The target is glutathione S-transferase Mu 4-like isoform X1 from Liolophura japonica.

Target sequence: MVKFGYWSIRGYAQPIRYLMKYAGQPFEEKLYHQKGPPDFDKSEWRNVKDKLNLDFPNLPYYLDEKEGVRLSQSKAILLYLARKHKLVATKEEDIQRQDVVFFESIDLHNSFFFLTYQPSFLEMREDYVAKDLPLKLKLFEDFLGDRKFFVGDKVNFADFNVYEAIYVHTVLAPDCLKDFPKLRAFMKRFEELKGVKEYIKSKEHLKEPICSRASYFSNGNDEEPEEKK

Starting minibinder, 78 residues: SSFVEEVEEIIAEFKKNPFADKELVARLEELLKLLQEELARGSSDGFFEIMDLMRAIRVTIKLIRKRIKRKEEEAAAQ

Here is the predicted structure of the unmutated complex.
């Protein structure tokens, strides 16, 4: 049985979860829990991280004893699974589309996290949503064009990361896709993928939280503690 | 030891020792600077770990500074 470990959040793991569900690959998931302020304690993971024989101990991790695979790094795990399940492009022009949109989706996803972890998040939010986000989304809308998925008619591993990068922005700004009908259609097509559709309806599926408890956008944004005498 | 362990030690010291507050703030500010530099080097999955710890440091500095201010106000009222 494959073992997949991550925090009890979407974070960087969600594209991997979606890909494994789409591929019909069973896995046992270990969810680790972070505590709240003031230290946002992570000892549940810290206490075991060096006992898993990982070359670079971190979350997420992916362990398959049968195949002899022991990985960390979310993008390395996603790329390994993409090859395993034949979700990679093979023609040069398709590989170019795959690679550029994959890296652009990483940037889009990280722009959300960079914003929501800033102490100045509340001051920055309005301009980001009104000015920056529409410009970023338009580039993705135009790149998708009339295709069903970002590389072509079949889902590619990059689509999993694009979906999540856009999804987190729909939580930040629920109407952000109102002017992007092709992206809206893409989001629906992704959600209708076999395995993904069933997973989204399941109790296992995390709609939230997206971020750790240290985020200023957090679905459970914790109040900072007061000094005690 | 790790950055996390250093922050945990400082929090523990803050709770038990009311006389080191300015020193504790200075240590936390240096850690924050080091973490900002580490963030600039980039790491895909290390991003959350660094950002989480920076939040914890900022919260801790805020708490310690509130205690410093309260003690100064109490001393001025004497």
């Amino acid at each position: 049985m494959v073992k997949f470990g991550y925090w009890s959040i979407r974070g960087y793991a969600q594209p991997i979860r979606y890909l494994m569900k789409y591929a019909g690959q069973p896995f046992e998931e270990k969810l680790y829990h972070q505590k709240g302020p003031p230290d946002f304690d992570k000892s549940e993971w810290r206490n075991v991280k060096d006992k898993l024989n990982l070359d670079f101990p971190n979350l997420p991790y992916y362990l398959d004893e049968k195949e002899g695979v022991r990985l960390s790094q979310s993008k390395a795990i996603l790329l390994y699974l993409a090859r395993k399940h034949k979700l990679v492009a093979t023609k040069e022009e398709d590989i170019q589309r795959q690679d550029v949109v994959f890296f652009e989706s990483i940037d889009l996803h990280n722009s959300f996290f960079f914003l929501t972890y800033q102490p100045s998040f509340l001051e920055m939010r309005e301009d980001y949503v009104a000015k920056d986000l529409p410009l970023k989304l338009k580039l993705f809308e135009d790149f998708l064009g009339d295709r069903k998925f970002f590389v072509g008619d079949k889902v590619n591993f990059a689509d999993f990361n694009v979906y999540e990068a856009i999804y987190v922005h729909t939580v930040l700004a629920p109407d952000c896709l109102k002017d992007f009908p092709k992206l809206r259609a893409f989001m629906k097509r992704f959600e209708e993928l076999k395995g993904v559709k069933e997973y989204i309806k399941s109790k296992e599926h995390l709609k939230e939280p997206i971020c750790s408890r240290a985020s200023y956008f957090s679905n459970g944004n914790d109040e900072e503690p007061e000094e005690k005498k | 030891s790790s950055f996390v362990e250093e922050v945990e030690e400082i929090i523990a010291e803050f709770k038990k020792n009311p006389f080191a507050d300015k020193e504790l703030v200075a240590r936390l500010e240096e850690l924050l600077k080091l973490l900002q530099e580490e963030l600039a080097r980039g790491s895909s999955d290390g991003f959350f770990e660094i950002m989480d710890l920076m939040r914890a440091i900022r919260v801790t500095i805020k708490l310690i500074r509130k205690r410093i201010k309260r003690k100064e106000e109490e001393a001025a009222a004497q």

Every structure here is predicted, and every verdict on binding is computed from those models rather than measured.

Round 1 changes binder alanine 56 to isoleucine, and the calculation is indifferent. In helix 3, Ala56 rests against target Asp39 and Phe40, whereas isoleucine keeps only Phe40. Elsewhere, binder Lys15 gains a salt bridge and Lys62 loses one. The starting design remains the template, the best design so far and the base for each edit.

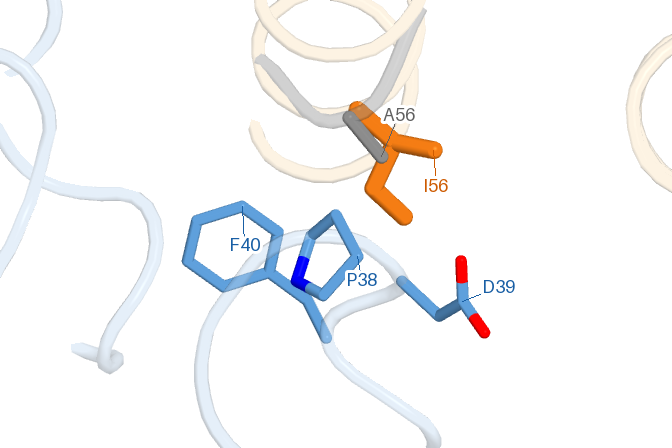
Alanine 56 to isoleucine, with the old side chain gray, the new one orange and target Pro38, Asp39 and Phe40 blue. Only one of the repeated predictions is pictured each time, with dashes for its possible hydrogen bonds; the text follows the consensus of the predictions, so the two can differ.

Round 2, phenylalanine 48 to proline, is disfavored by the calculation. The helix 3 ring lies against target Gly11, Tyr12, Phe113 and Tyr117; with proline, the binder cannot be placed reliably. Proline probably both underfills this largely aromatic patch and distorts the helix.

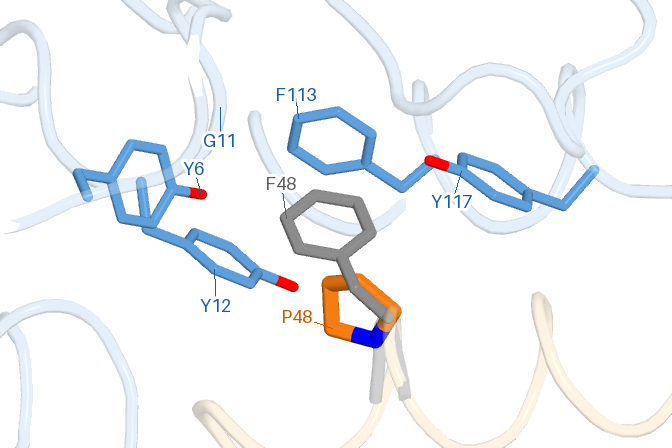
Phenylalanine 48 to proline, with target Gly11, Tyr12, Phe113 and Tyr117.

Round 3 takes leucine 63 to isoleucine, with no clear effect. Leucine, in helix 3, meets target Pro225 and Glu226, while isoleucine only grazes target Pro38. That packing appears dispensable, and the template stands.

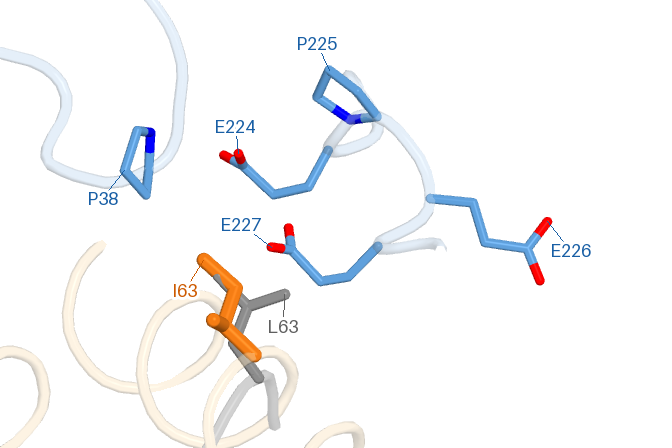
Leucine 63 to isoleucine, near target Pro38, Pro225 and Glu226.

Round 4, glutamate 8 to aspartate, comes out level with the template. In helix 1, Glu8 forms a salt bridge with target Arg46 but sits near the like charges of target Asp39 and Asp41. The shorter aspartate hardly reaches Arg46, so lost attraction and relieved repulsion may cancel.

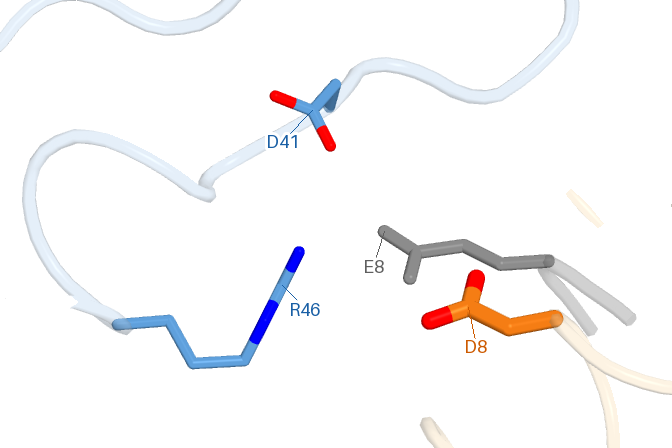
Glutamate 8 to aspartate, beside target Asp41 and Arg46.

In round 5, isoleucine 11 to methionine is neither favored nor disfavored. This helix 1 position gives up its packing against target Asp39 and finds no lasting replacement, suggesting that the contact contributes little.

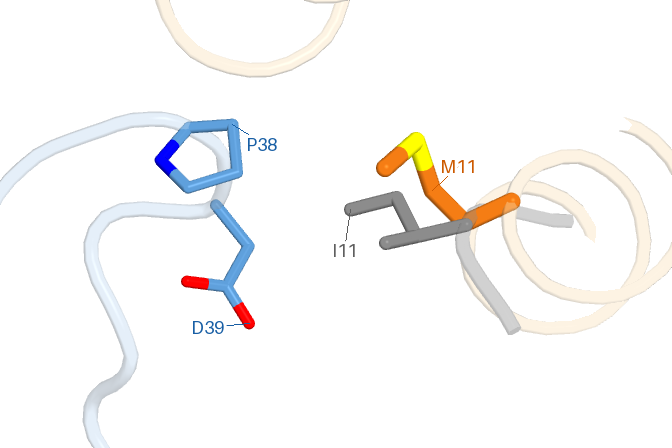
Isoleucine 11 to methionine, with target Pro38 and Asp39.

Round 6 changes glycine 46 to alanine, and the calculation has no preference. Gly46, in helix 3, brushes target Asn58; alanine has no consistent partner. Binder Phe47 gains contact with target Tyr117, perhaps offsetting losses such as the hydrogen bond from binder Arg55 to target Tyr216.

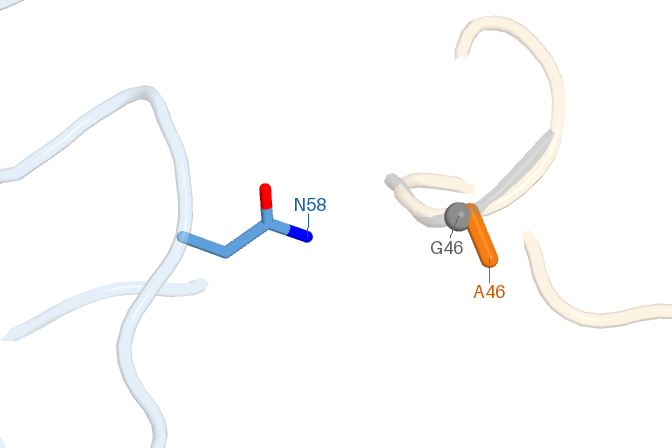
Glycine 46 to alanine, next to target Asn58.

Round 7, lysine 66 to arginine, makes little difference. The positive charge stays on helix 3, but a salt bridge with target Glu226 gives way to a glancing contact with target Glu227. The bridge seems inessential.

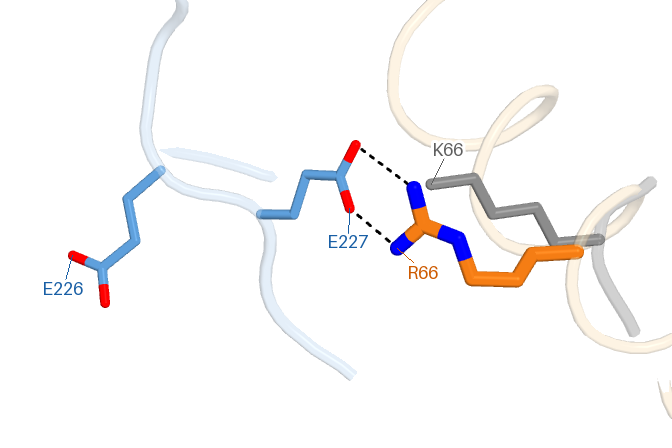
Lysine 66 to arginine, near target Glu226 and Glu227.

Round 8 takes glutamate 74 to tryptophan and leaves the prediction about where it was. Near the end of helix 3, neither residue engages the target steadily, so the large ring presumably has nothing to bury itself against.

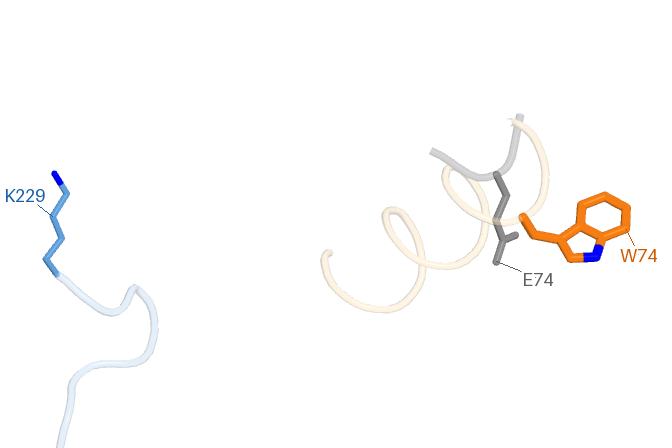
Glutamate 74 to tryptophan, with target Lys229.

Round 9 changes arginine 55 to leucine, which the calculation disfavors. From helix 3, Arg55 lies along target Phe40, Ala214 and Tyr216, hydrogen-bonds to Tyr216 and the Ala214 backbone, and pairs with target Glu224. The leucine variant yields no trustworthy model of the complex. A plausible cause is that leucine's side chain cannot hydrogen-bond to this target loop.

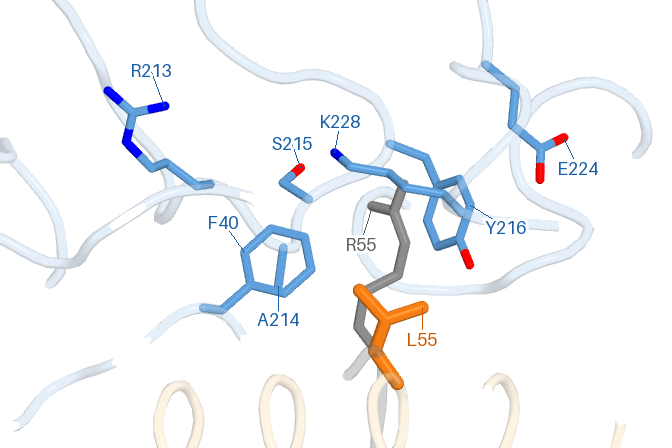
Arginine 55 to leucine, with target Phe40, Ala214, Tyr216 and Glu224.

Round 10, arginine 55 to asparagine, roughly ties with the template. Asparagine loses the salt bridge and the contacts with target Phe40 and Tyr216, yet still touches target Ala214 and hydrogen-bonds to its backbone and that of target Tyr117. Set beside leucine, this suggests that hydrogen bonding matters more here than charge. The template keeps Arg55.

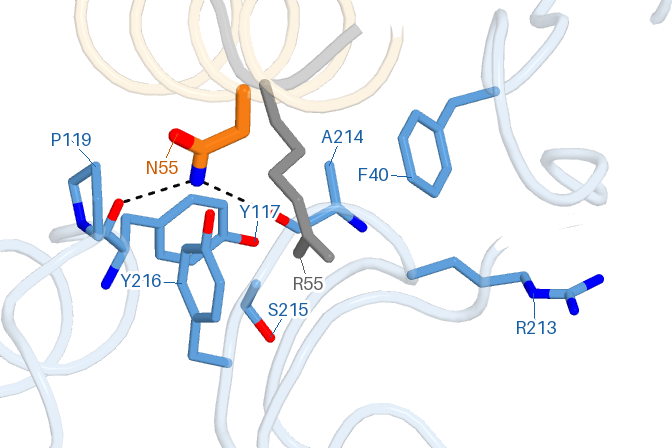
Arginine 55 to asparagine, with target Phe40, Tyr117, Ala214 and Tyr216.

In round 11, arginine 27 to methionine is strongly favored by the calculation. Arg27, in helix 2, has no stable target contact, whereas methionine settles against target Pro38 and Asp39. More of that helix joins in: binder Leu31 meets target Asp39, binder Leu34 meets target Arg46, and binder Glu38 forms a salt bridge with target Lys49.

Meanwhile, Glu8 and Ile11 in binder helix 1 lose contacts, including an approach to the like charge of target Asp41. Replacing a long, charged side chain with one that can pack here may let helix 2 take over from helix 1. The Met27 design becomes the template.

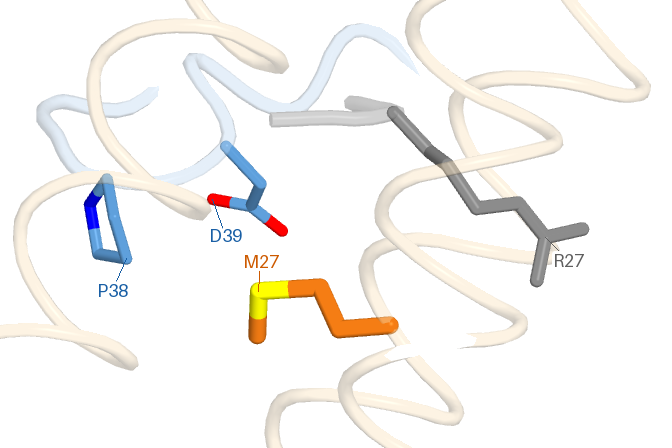
Arginine 27 to methionine, with the old binder laid onto the new pose beside target Pro38 and Asp39.

Round 12, methionine 27 to histidine, is a draw with the new template. Histidine keeps target Asp39 but not Pro38, and binder Leu31 and Glu38 lose their recently gained contacts. The earlier benefit therefore seems to need no methionine as such; another mostly uncharged residue that packs here may serve. Met27 stays.

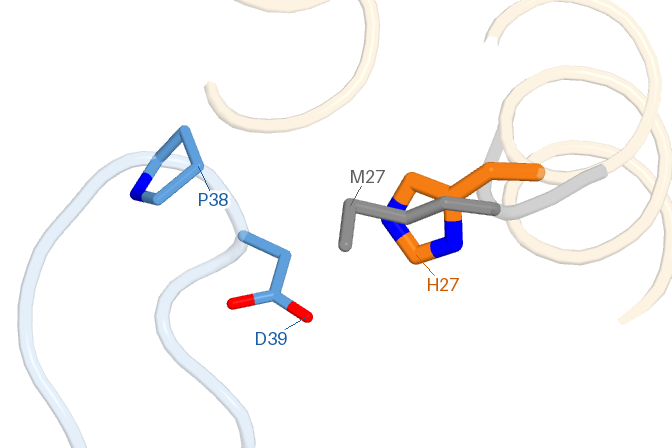
Methionine 27 to histidine, beside target Pro38 and Asp39.

Round 13 changes phenylalanine 48 to methionine, and the calculation favors it. In the current template the ring touches target Ile9, Gly11, Tyr12, Phe113 and Tyr117, and methionine retains all but Ile9. Binder Leu63 gains target Pro225, while binder Glu38 loses its salt bridge. A flexible hydrophobic chain may fit this patch more comfortably while, unlike proline, preserving the helix. Met48 joins Met27 in the template.

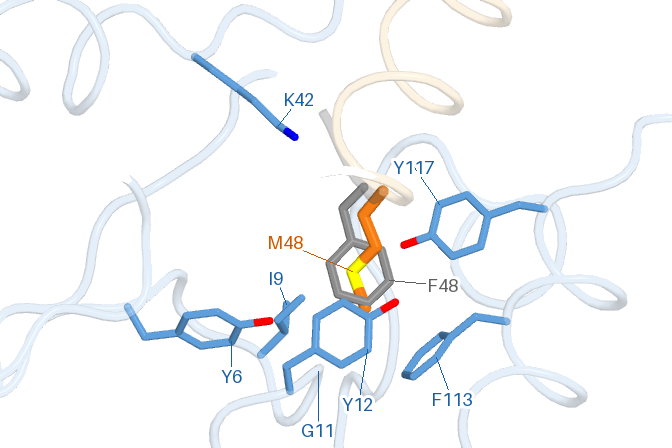
Phenylalanine 48 to methionine, among target Ile9, Gly11, Tyr12, Phe113 and Tyr117.

Round 14, glutamate 49 to tyrosine, is disfavored. Glu49, in helix 3, hydrogen-bonds to target Trp7 and both packs and forms a salt bridge with target Lys42. Tyrosine keeps only the packing, and binder Phe47 and Asp52 lose packing against target Tyr117 and Lys42, respectively. The bulky ring may unsettle its neighbors while supplying no polar contact of its own.

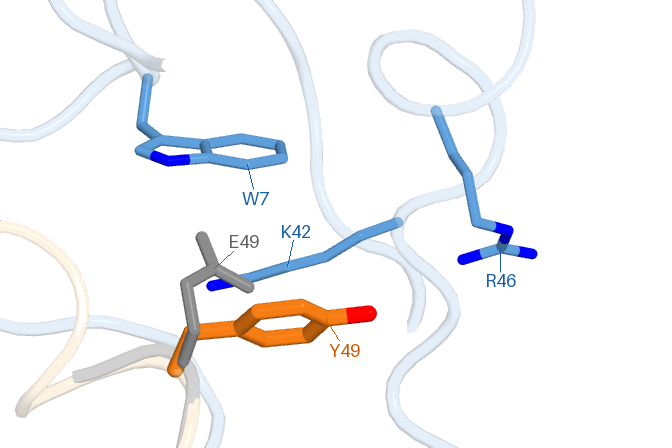
Glutamate 49 to tyrosine, near target Trp7, Lys42 and Arg46.

Round 15 takes aspartate 52 to asparagine, an edit the calculation disfavors. This helix 3 position retains its hydrogen bonds to target Gln34 and Ser212 and its contact with target Ala214, but loses both salt bridge and packing with target Lys42. Binder Ser43, Asp45 and Phe47 also shed contacts. Since the side chains are similar in size, the missing charge is the likely cause.

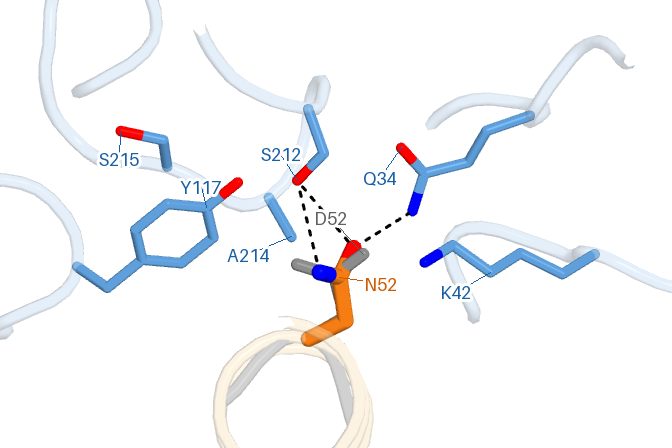
Aspartate 52 to asparagine, with target Gln34, Lys42, Ser212 and Ala214.

In round 16, glutamate 49 to glutamine brings no appreciable change. The links to target Trp7 and Lys42 disappear, and a hydrogen bond to target Asn58 appears, possibly in compensation. Charge seems less critical here than at binder position 52. The template is unchanged.

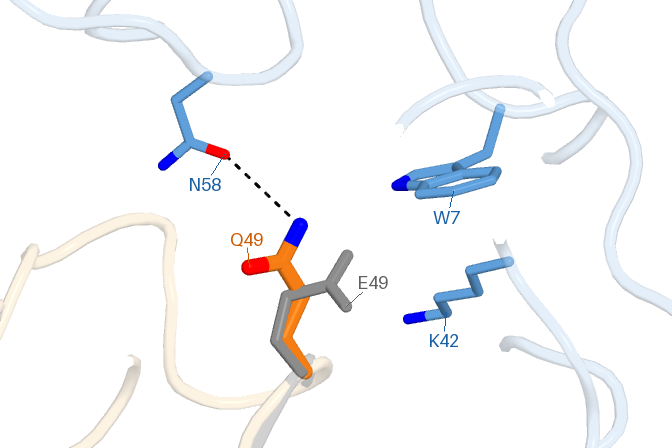
Glutamate 49 to glutamine, with target Trp7, Lys42 and Asn58.

Round 17, threonine 60 to isoleucine, draws no preference from the calculation. Threonine, in helix 3, only skims target Pro38 and Asp39, while isoleucine sits against Pro38. Binder Arg55 gains a hydrogen bond to the target Asn219 backbone, but binder Leu63 leaves target Pro38 and Pro225, so the gains and losses may balance. Thr60 stays.

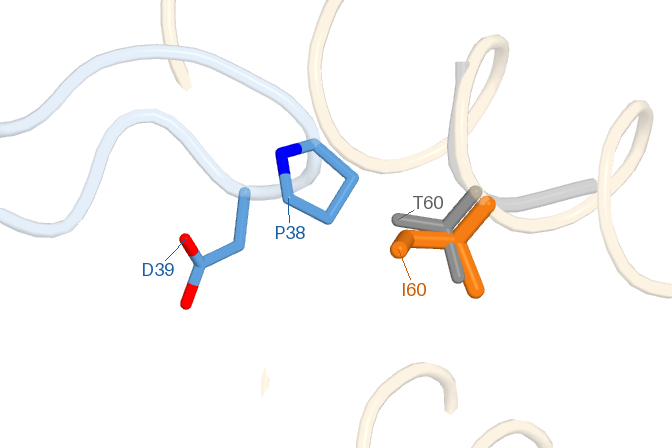
Threonine 60 to isoleucine, beside target Pro38 and Asp39.

Round 18 changes glutamate 49 to aspartate and is favored by the calculation. Aspartate keeps the salt bridge with target Lys42 but gives up the packing there and the hydrogen bond to target Trp7. The contacts alone do not explain the gain, though a shorter chain may sacrifice less mobility in forming the bridge. Asp49 enters the template.

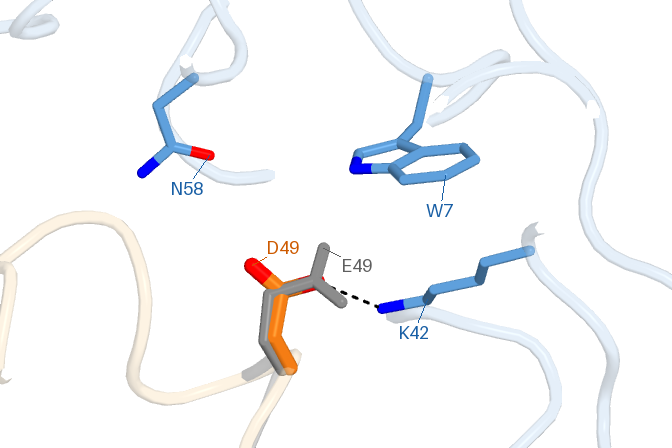
Glutamate 49 to aspartate, with target Trp7, Lys42 and Asn58.

The best design overall carries arginine 27 to methionine, phenylalanine 48 to methionine and glutamate 49 to aspartate. The calculation strongly favors it over the start and models its interface with confidence.

Final sequence: SSFVEEVEEIIAEFKKNPFADKELVAMLEELLKLLQEELARGSSDGFMDIMDLMRAIRVTIKLIRKRIKRKEEEAAAQ

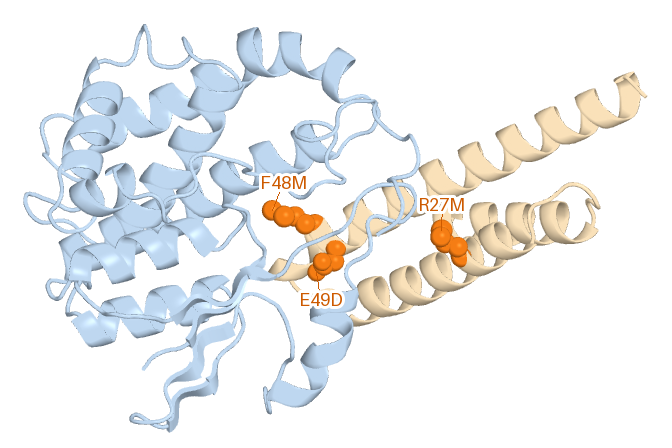
The whole final complex, with the target pale blue, the binder pale orange and side chains that differ from the start as orange spheres.

Against this target, the predictions favor an interface carried by binder helix 3 and supported by helix 2. Binder position 48 suits a hydrophobic, helix-compatible side chain facing target Tyr12, Phe113 and Tyr117, with methionine preferred over phenylalanine. Binder Phe47 and Met51 extend this packing, though neither is tested. The largest predicted gain comes at binder position 27, where methionine in place of arginine meets target Pro38 and Asp39, and histidine does about as well.

Around target Lys42, the predictions favor short acidic side chains at binder positions 49 and 52, with the charge apparently mattering most at 52. Binder position 55 suits a hydrogen-bond donor, arginine or asparagine, that reaches the target Ala214 backbone.

On the binder, the calculation argues against proline at 48, a bulky tyrosine at 49, neutral asparagine at 52 and nonpolar leucine at 55. The edits tried in helix 1, at positions 46, 56 and 60, and toward the far end of helix 3 leave predicted binding about the same.